# Nanobody recognition of an HxlR family regulator

A methionine projects from one helix of the target, an HxlR family transcriptional regulator from Bacteroidota, offering a flexible, nonpolar surface to a binder. Two acidic residues follow it along the helix, while a serine-rich helix end and a pair of strands lie nearby.

Target sequence: MATQVKLSSSNAYNLTVLAASCNVNDILKAISPRWKMQILCKISSGTSQFSRLKDLFPTLSDQILGKRLAELVTEELVIKKQVPGTVPLQTSYIATPKGMALMEIMDQLHEWGEKEW

Starting nanobody (VHH) sequence: QVQLVESGGALVQPGGSLRLSCAASGFTSSFYMMSWYRQAPGKEREWVAAIYSYRGMESYEDSVKGRFTISRDDARNTVYLQMNSLKPEDTAVYYCARAEYEEGGFYDYWGQGTQVTVSS

Structure prediction before any mutation:
Amino acid sequence: MATQVKLSSSNAYNLTVLAASCNVNDILKAISPRWKMQILCKISSGTSQFSRLKDLFPTLSDQILGKRLAELVTEELVIKKQVPGTVPLQTSYIATPKGMALMEIMDQLHEWGEKEW
Amino acid sequence: QVQLVESGGALVQPGGSLRLSCAASGFTSSFYMMSWYRQAPGKEREWVAAIYSYRGMESYEDSVKGRFTISRDDARNTVYLQMNSLKPEDTAVYYCARAEYEEGGFYDYWGQGTQVTVSS
Repeated sequence: MATQVKLSSSNAYNLTVLAASCNVNDILKAISPRWKMQILCKISSGTSQFSRLKDLFPTLSDQILGKRLAELVTEELVIKKQVPGTVPLQTSYIATPKGMALMEIMDQLHEWGEKEW
Repeated sequence: QVQLVESGGALVQPGGSLRLSCAASGFTSSFYMMSWYRQAPGKEREWVAAIYSYRGMESYEDSVKGRFTISRDDARNTVYLQMNSLKPEDTAVYYCARAEYEEGGFYDYWGQGTQVTVSS
């Protein structure tokens, strides 16, 4: 009655690799919210002010834009900073090295998808 | 003591060209990003162009694409903004900003600005 599947050393290693790869799905979930990567793309290209980002995404409500920016800051993909010479003092955003690295990966994913998908 | 000094601002006719310079001195670290901003009378300071040290990536605000070019001269520790096909709406004080990003955080430095006036 007892059917026992003995896992080899190779099989045990593969299961460990599969467990580690579950992190990729969590990453994909974190970056998939609508507009999130597009906003990061514009910030990484130098568009830094909330008002300018709003102009680039005219159908995006201020509430959703603010939420996406807060997520990007919490995840350390962008940093908030203040722009002198503005009244009231404007907040602007700059992509971190982590955010720039993510955009490079997204560019590679885009290129792969154009060729293979 | 660290300084950013902009120069090259002038009065120019529409369609003309100018090159702005941002000379950095006293900095011991490499920059993470150098940017140009501008502030027209009665308006808020707005981003114009940026250059990242990472892979030399350049970016431009849509209204200046194709007309303005940002560049760097590391030997002179200077960043330039070449402005061609100037229009009256480009009239502003132009500011250089320098971002350094290292352990312990982000550091932001600003120059005093240089006046660009485009009029007939």

Numbering runs sequentially along each chain, with no antibody scheme, and the methionine is the target's Met100. All structures and binding outcomes here are computed by a model, not measured. Each mutant is built on the incumbent, the best design so far, and is compared with it.

## 1. R55I and S59A

With R55I and S59A in CDR2, predicted binding is weaker. The changes remove a positive charge and a hydroxyl, but neither the start nor the mutant is placed reliably on the target, so no particular contact can be blamed.

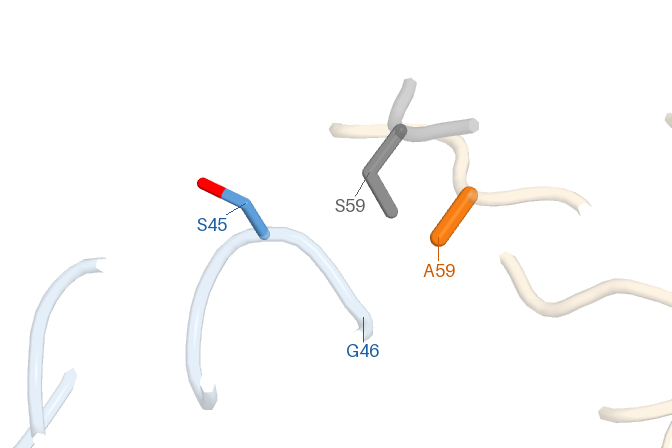
S59A beside target Ser45 and Gly46, with the old side chain in gray, the new one in orange and target residues in blue. Throughout, dashed lines are the polar contacts of just the one model drawn; the text follows the consensus of the predictions, so the two can differ.

## 2. F106V

F106V in CDR3 gives a poorer predicted binder. Valine offers less reach and less nonpolar surface than phenylalanine. That may be the cost, although the binding geometry is too uncertain to confirm it.

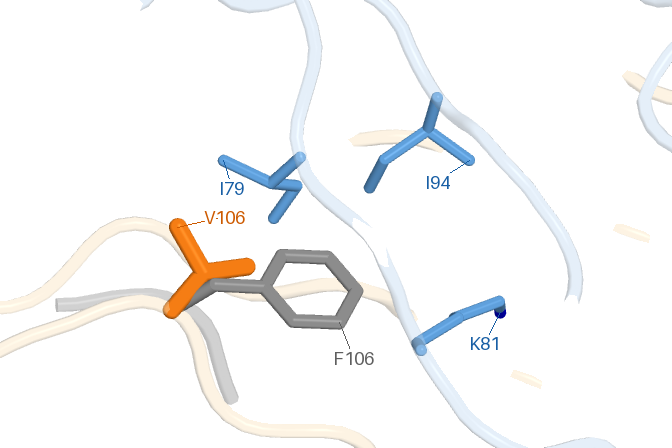
F106V with target Ile79, Lys81 and Ile94.

## 3. Y52L and A99S

Pairing Y52L in CDR2 with A99S in CDR3 is predicted to destabilize the complex. One loop loses an aromatic ring and its hydroxyl, and the other gains a small polar group. No dependable structure distinguishes their effects.

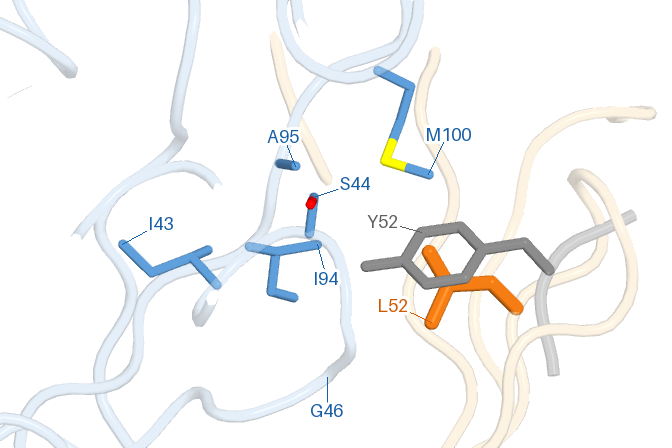
Y52L among target Ile43, Ser44, Ile94, Ala95 and Met100.

## 4. Y32F and Y52L

The mutant carrying Y32F in CDR1 along with Y52L is less likely to bind, by the model. Its placement is again unresolved. Leu52 is common to this mutant and the previous one, which casts suspicion on it without isolating it.

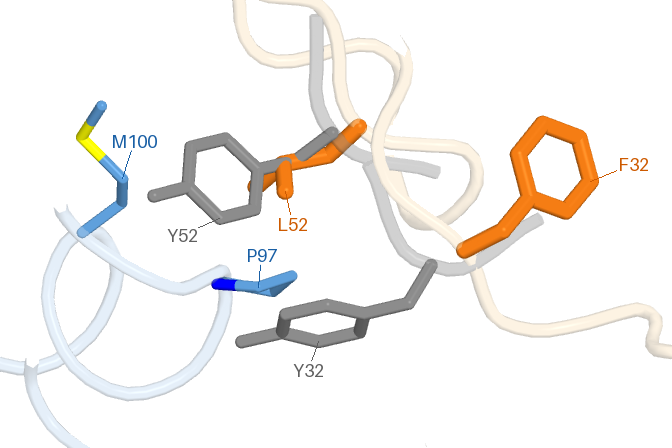
Y52L and Y32F near target Pro97 and Met100, with the old binder laid onto the new pose.

## 5. D108Q

D108Q in CDR3 weakens predicted binding. A negative carboxylate becomes a longer, neutral amide, but there are no trustworthy contacts to explain the result. The starting design is still the incumbent.

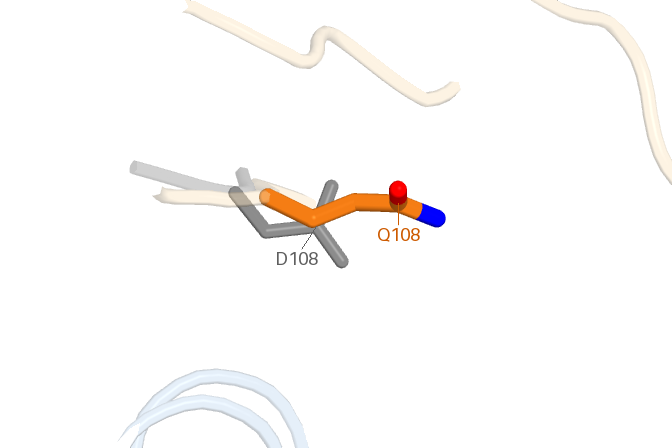
D108Q with the old binder laid onto the new pose and no target residue close enough to draw.

## 6. F31Y and E58H

Together, F31Y in CDR1 and E58H in CDR2 are predicted to stabilize the complex, and both are carried forward. The nanobody now takes up a defined position. Its Tyr31 lies against target Thr96, Pro97 and Met100 and hydrogen-bonds to the backbone of Ala95, while its His58 only grazes target Ser45.

Tyrosine adds a hydroxyl to the phenylalanine ring, so it can fasten a nonpolar contact to the target's main chain. That is a plausible source of the gain, but replacing the negative charge at position 58 may also contribute.

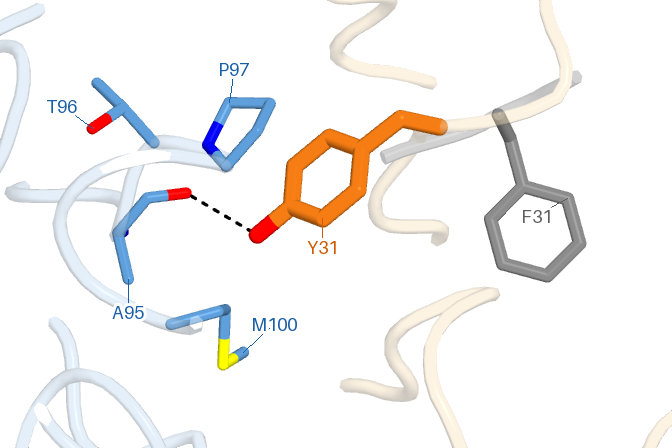
F31Y with target Ala95, Thr96, Pro97 and Met100, the old binder laid onto the new pose.

## 7. Y52N

Y52N makes a poorer predicted binder. In the incumbent, Tyr52 joins two segments of the target, hydrogen-bonding to the backbones of Ile43 and Ala95 while resting against Ser44, Ile94, Ala95 and Met100. The mutant has no well-defined placement. Asparagine can form hydrogen bonds, but it is probably too short to reach these partners or fill the space between them.

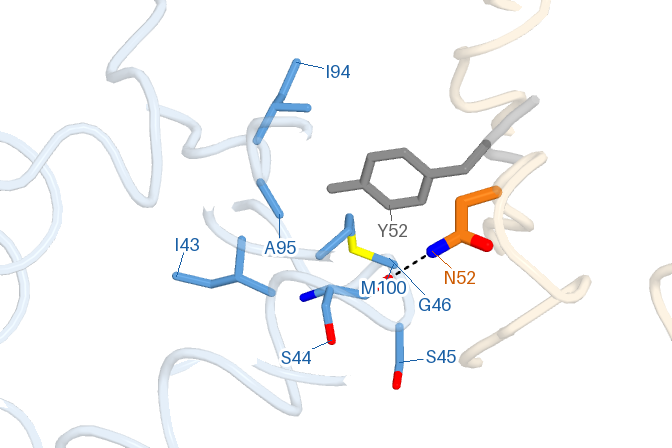
Y52N with target Ile43 through Gly46, Ile94, Ala95 and Met100.

## 8. G105E

Predicted binding is stronger with G105E in CDR3, and this mutant becomes the incumbent. The glycine has no lasting contact, and the glutamate merely brushes target Ile79 and Lys81. Elsewhere, the backbone of binder Phe106 gains a hydrogen bond to target Lys81, and binder Tyr52 meets target Ser45. The benefit may be indirect, since replacing a flexible glycine narrows the range of shapes a loop can adopt.

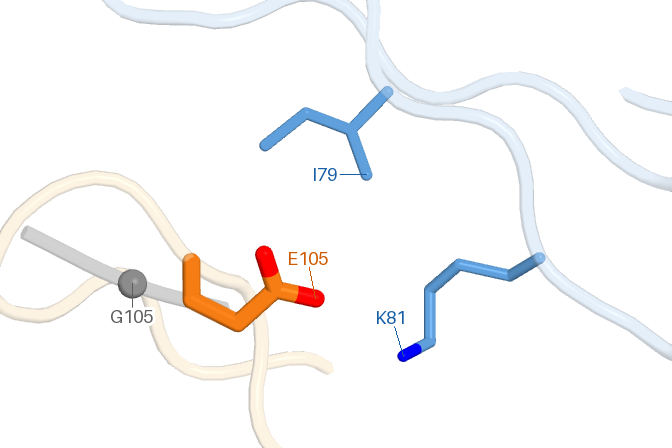
G105E beside target Ile79 and Lys81.

## 9. Y31M

Y31M is predicted to destabilize the complex greatly. The incumbent's Tyr31 bonds to the backbones of target Ala95 and Thr96 and covers Thr96, Pro97 and Met100. With methionine, the model finds no convincing arrangement. The side chain is still hydrophobic but has neither a flat ring nor a hydroxyl, suggesting that nonpolar character alone is insufficient here.

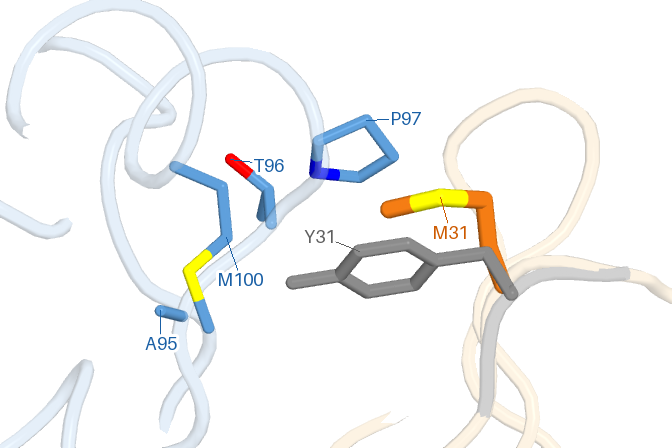
Y31M with target Ala95, Thr96, Pro97 and Met100, the mutant laid onto the earlier design's pose.

## 10. Y52S

With Y52S, predicted binding is far weaker. The mutant cannot be positioned with confidence, whereas the incumbent's Tyr52 links the backbones of target Ile43 and Ala95. Serine keeps a hydroxyl but holds it close to its own main chain. The tyrosine ring probably serves both as packing surface and as a rigid spacer that delivers the hydroxyl to its partners.

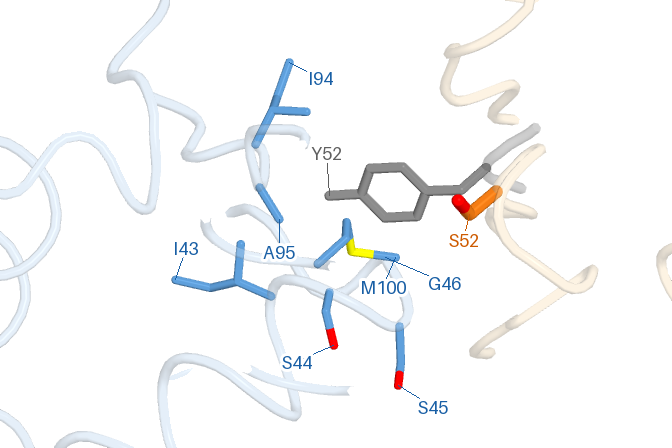
Y52S among target Ile43 through Gly46, Ile94, Ala95 and Met100.

## 11. Y31F and Y52I

Combining Y31F and Y52I leaves the nanobody less likely to bind, by the model. Phe31 still covers target Thr96, Pro97 and Met100, Ile52 reaches only target Ser44 and Gly46, and the hydrogen bonds of both tyrosines disappear. Binder Phe106 also loses its bond to target Lys81 and its contact with Thr96.

Binder Ser59 gains bonds to the target backbone at Ser45, Gly46 and Thr47, apparently without making up the difference. Neither change is kept.

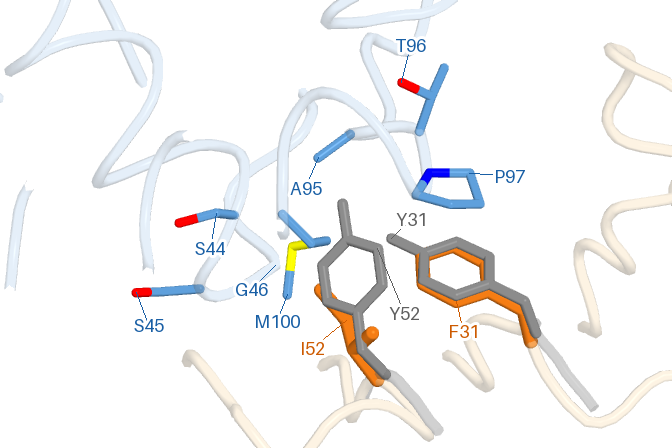
Y52I and Y31F with target Ser44 through Gly46, Ala95 through Pro97, and Met100.

## 12. M57R and E105V

M57R in CDR2 and E105V in CDR3 yield a better predicted binder, which takes over as the incumbent. Binder Met57 simply leans on target Ser45. Arg57 hydrogen-bonds to target Ser44 and Ser45 and to the Ser44 backbone, lies along Ser44 and Met100, and forms a salt bridge with Asp107. Arginine suits this mixed surface because its long stem can pack while its charged tip donates several hydrogen bonds.

Binder Val105 makes only glancing contact with target Ile79, and binder Tyr31 adds packing against target Ala95. The contacts point to arginine as the larger contributor, though the paired changes leave that unproven.

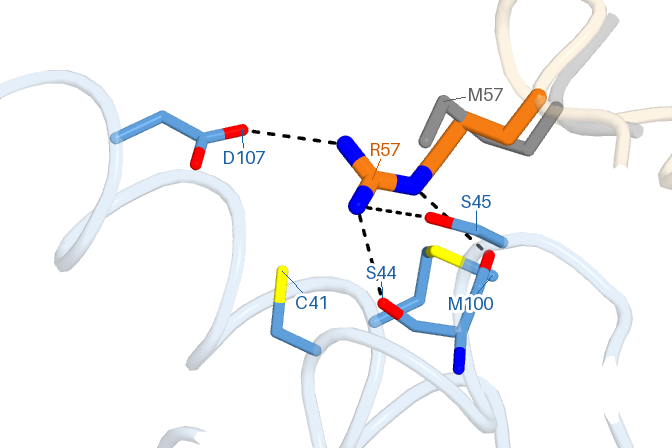
M57R with target Cys41, Ser44, Ser45, Met100 and Asp107.

## 13. H58T and F106W

The H58T and F106W mutant is a far poorer predicted binder. The main-chain hydrogen bond between binder His58 and target Ser45 gives way to a faint touch from threonine. Binder Phe106 sits against target Ile79, Lys81, Ile94 and Ala95, whereas tryptophan keeps the isoleucines and trades the others for Thr96.

The framework gains contacts with target Gly85 and Thr86, but binder Ser59 exchanges its bond to target Thr47 for one to Gly46, and binder Ala50 and Tyr101 lose packing. The larger ring may shift the whole interface, although either change could be responsible.

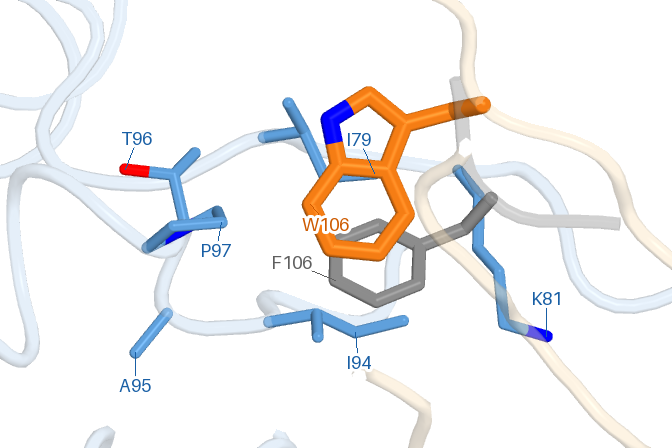
F106W with target Ile79, Lys81 and Ile94 through Pro97.

## 14. R57Y

R57Y sharply weakens predicted binding. Tyrosine rests on target Ser45 and Met100 but reproduces neither arginine's hydrogen bonds to the serines nor its salt bridge to Asp107. Binder Tyr31 also loses its bond to target Thr96, while binder Tyr54 picks up a contact with target Glu104. This single change supports the inference that position 57 needs charge and hydrogen bonding more than bulk.

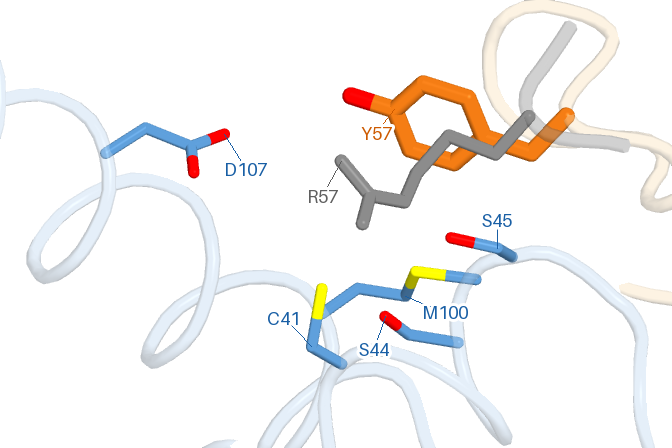
R57Y with target Cys41, Ser44, Ser45, Met100 and Asp107.

## 15. Y54N and F106M

Introducing Y54N in CDR2 with F106M is predicted to destabilize the complex. Binder Asn54 preserves the contact with target Met100 and adds a hydrogen bond to Glu104. Binder Met106 holds target Ile79 and Ile94 but lets go of Lys81 and Ala95. A flexible chain may cover these strands less well than a flat ring, though losing the ring at position 54 could matter too.

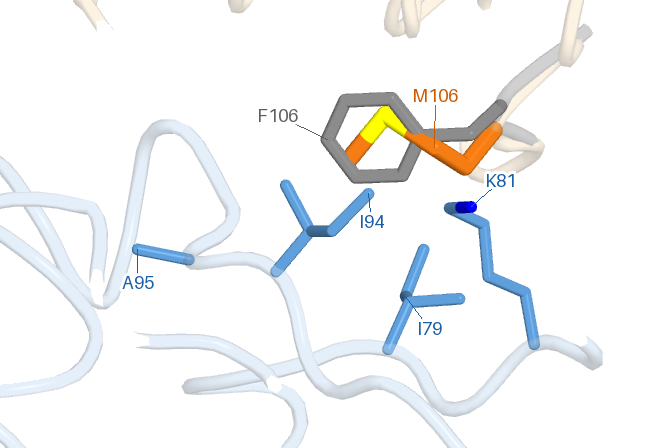
F106M with target Ile79, Lys81, Ile94 and Ala95.

## 16. Y52W and D108F

By the model, Y52W with D108F makes binding less likely. Binder Trp52 keeps most of the tyrosine's packing but bonds to the target backbone at Ser44 instead of linking Ile43 and Ala95. Binder Phe108 gives up the aspartate's salt bridge to target Lys81 for nonpolar contact with Val83 and Pro84, and binder His58 loses its bond to target Ser45. Extra aromatic surface seems a poor exchange for well-placed polar bonds.

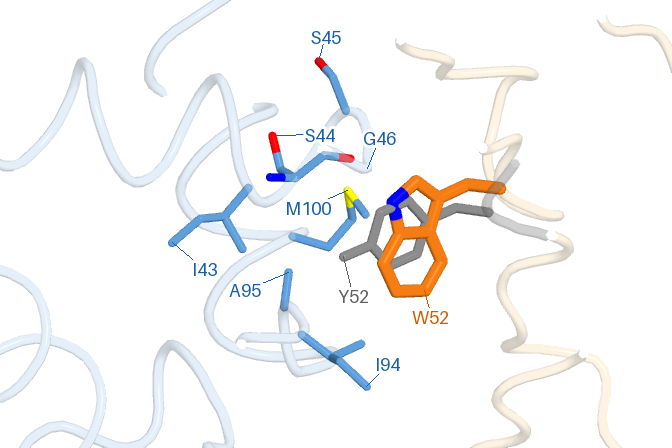
Y52W among target Ile43 through Gly46, Ile94, Ala95 and Met100.

## 17. R57S and Y101F

Predicted binding is weaker when R57S accompanies Y101F in CDR3. Binder Ser57 touches only target Ser45, while binder Phe101 stays on target Thr96 and Pro97 and adds Ile79. The loss of arginine's bonds is the likelier cause. Binder Arg55 takes up a salt bridge with target Asp107, which may soften the penalty.

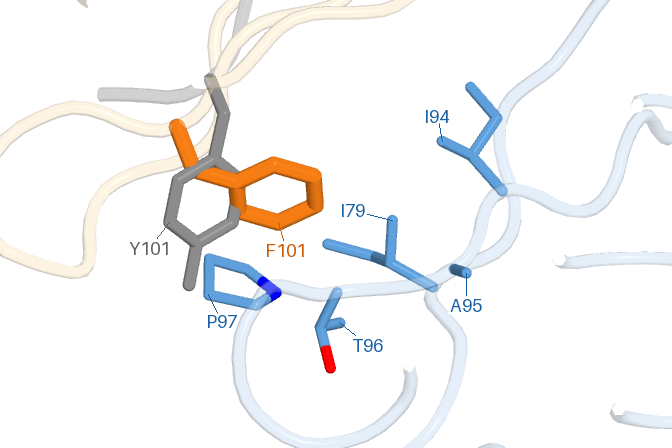
Y101F with target Ile79 and Ile94 through Pro97.

## 18. Y31R and Y54I

Y31R and Y54I produce a much poorer predicted binder. Both tyrosines of the incumbent touch target Met100, and Tyr31 also grips the backbone of target Ala95 and Thr96. The mutant has no reliable binding geometry. Its behavior resembles that of Y31M and fits a need for tyrosine at position 31, but the share due to Ile54 is unknown.

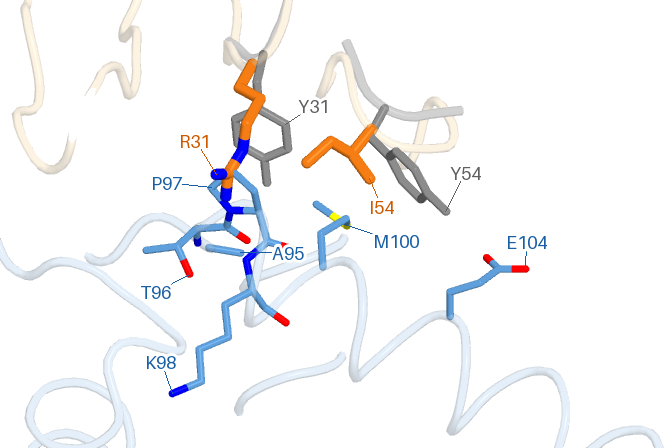
Y31R and Y54I with target Ala95 through Lys98, Met100 and Glu104, the mutant laid onto the earlier design's pose.

## What the target asks of a binder

The best design is mutant 12, which differs from the start by F31Y, M57R, E58H and G105V. It is a far better predicted binder than the start, and its interface is modelled with moderate confidence.

Final sequence: QVQLVESGGALVQPGGSLRLSCAASGFTSSYYMMSWYRQAPGKEREWVAAIYSYRGRHSYEDSVKGRFTISRDDARNTVYLQMNSLKPEDTAVYYCARAEYEEGVFYDYWGQGTQVTVSS

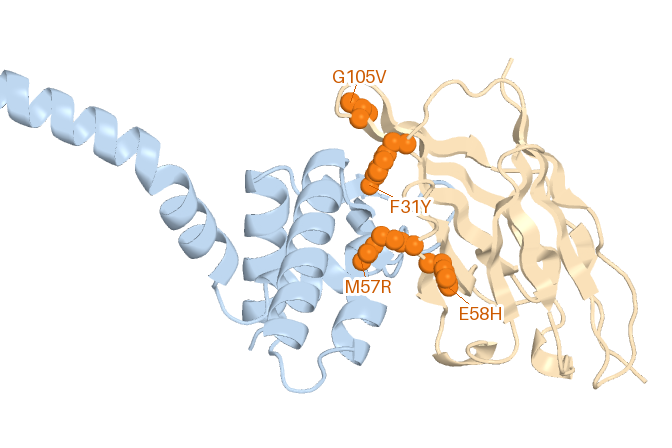
The whole final complex, with the target in pale blue, the binder in pale orange and the side chains that differ from the start as orange spheres.

The predictions favor tyrosines at binder positions 31 and 52, each packing against target Met100 and hydrogen-bonding to the target backbone, with Ala95 as a shared partner. At position 57 they favor arginine, which can engage target Ser44, Ser45 and Asp107 at once. In CDR3 they prefer phenylalanine at 106, over target Ile79 and Ile94, and aspartate at 108, opposite target Lys81.

Around this core, binder Arg55 pairs with target Glu104, the main chain of binder His58 and Ser59 bonds to target Ser45, and framework Tyr37 and Trp110 rest on target Val83. Position 105 makes little contact but appears to benefit from a residue other than glycine.

The predictions argue against replacing either central tyrosine, even with a residue that keeps its hydrophobicity or its hydroxyl. Designs that neutralize position 57 or 108, or put a smaller or larger side chain at 106, also fare worse. In the model, this target favors rings of the right size for its nonpolar patches, with polar groups held where they can reach its backbone and charged side chains.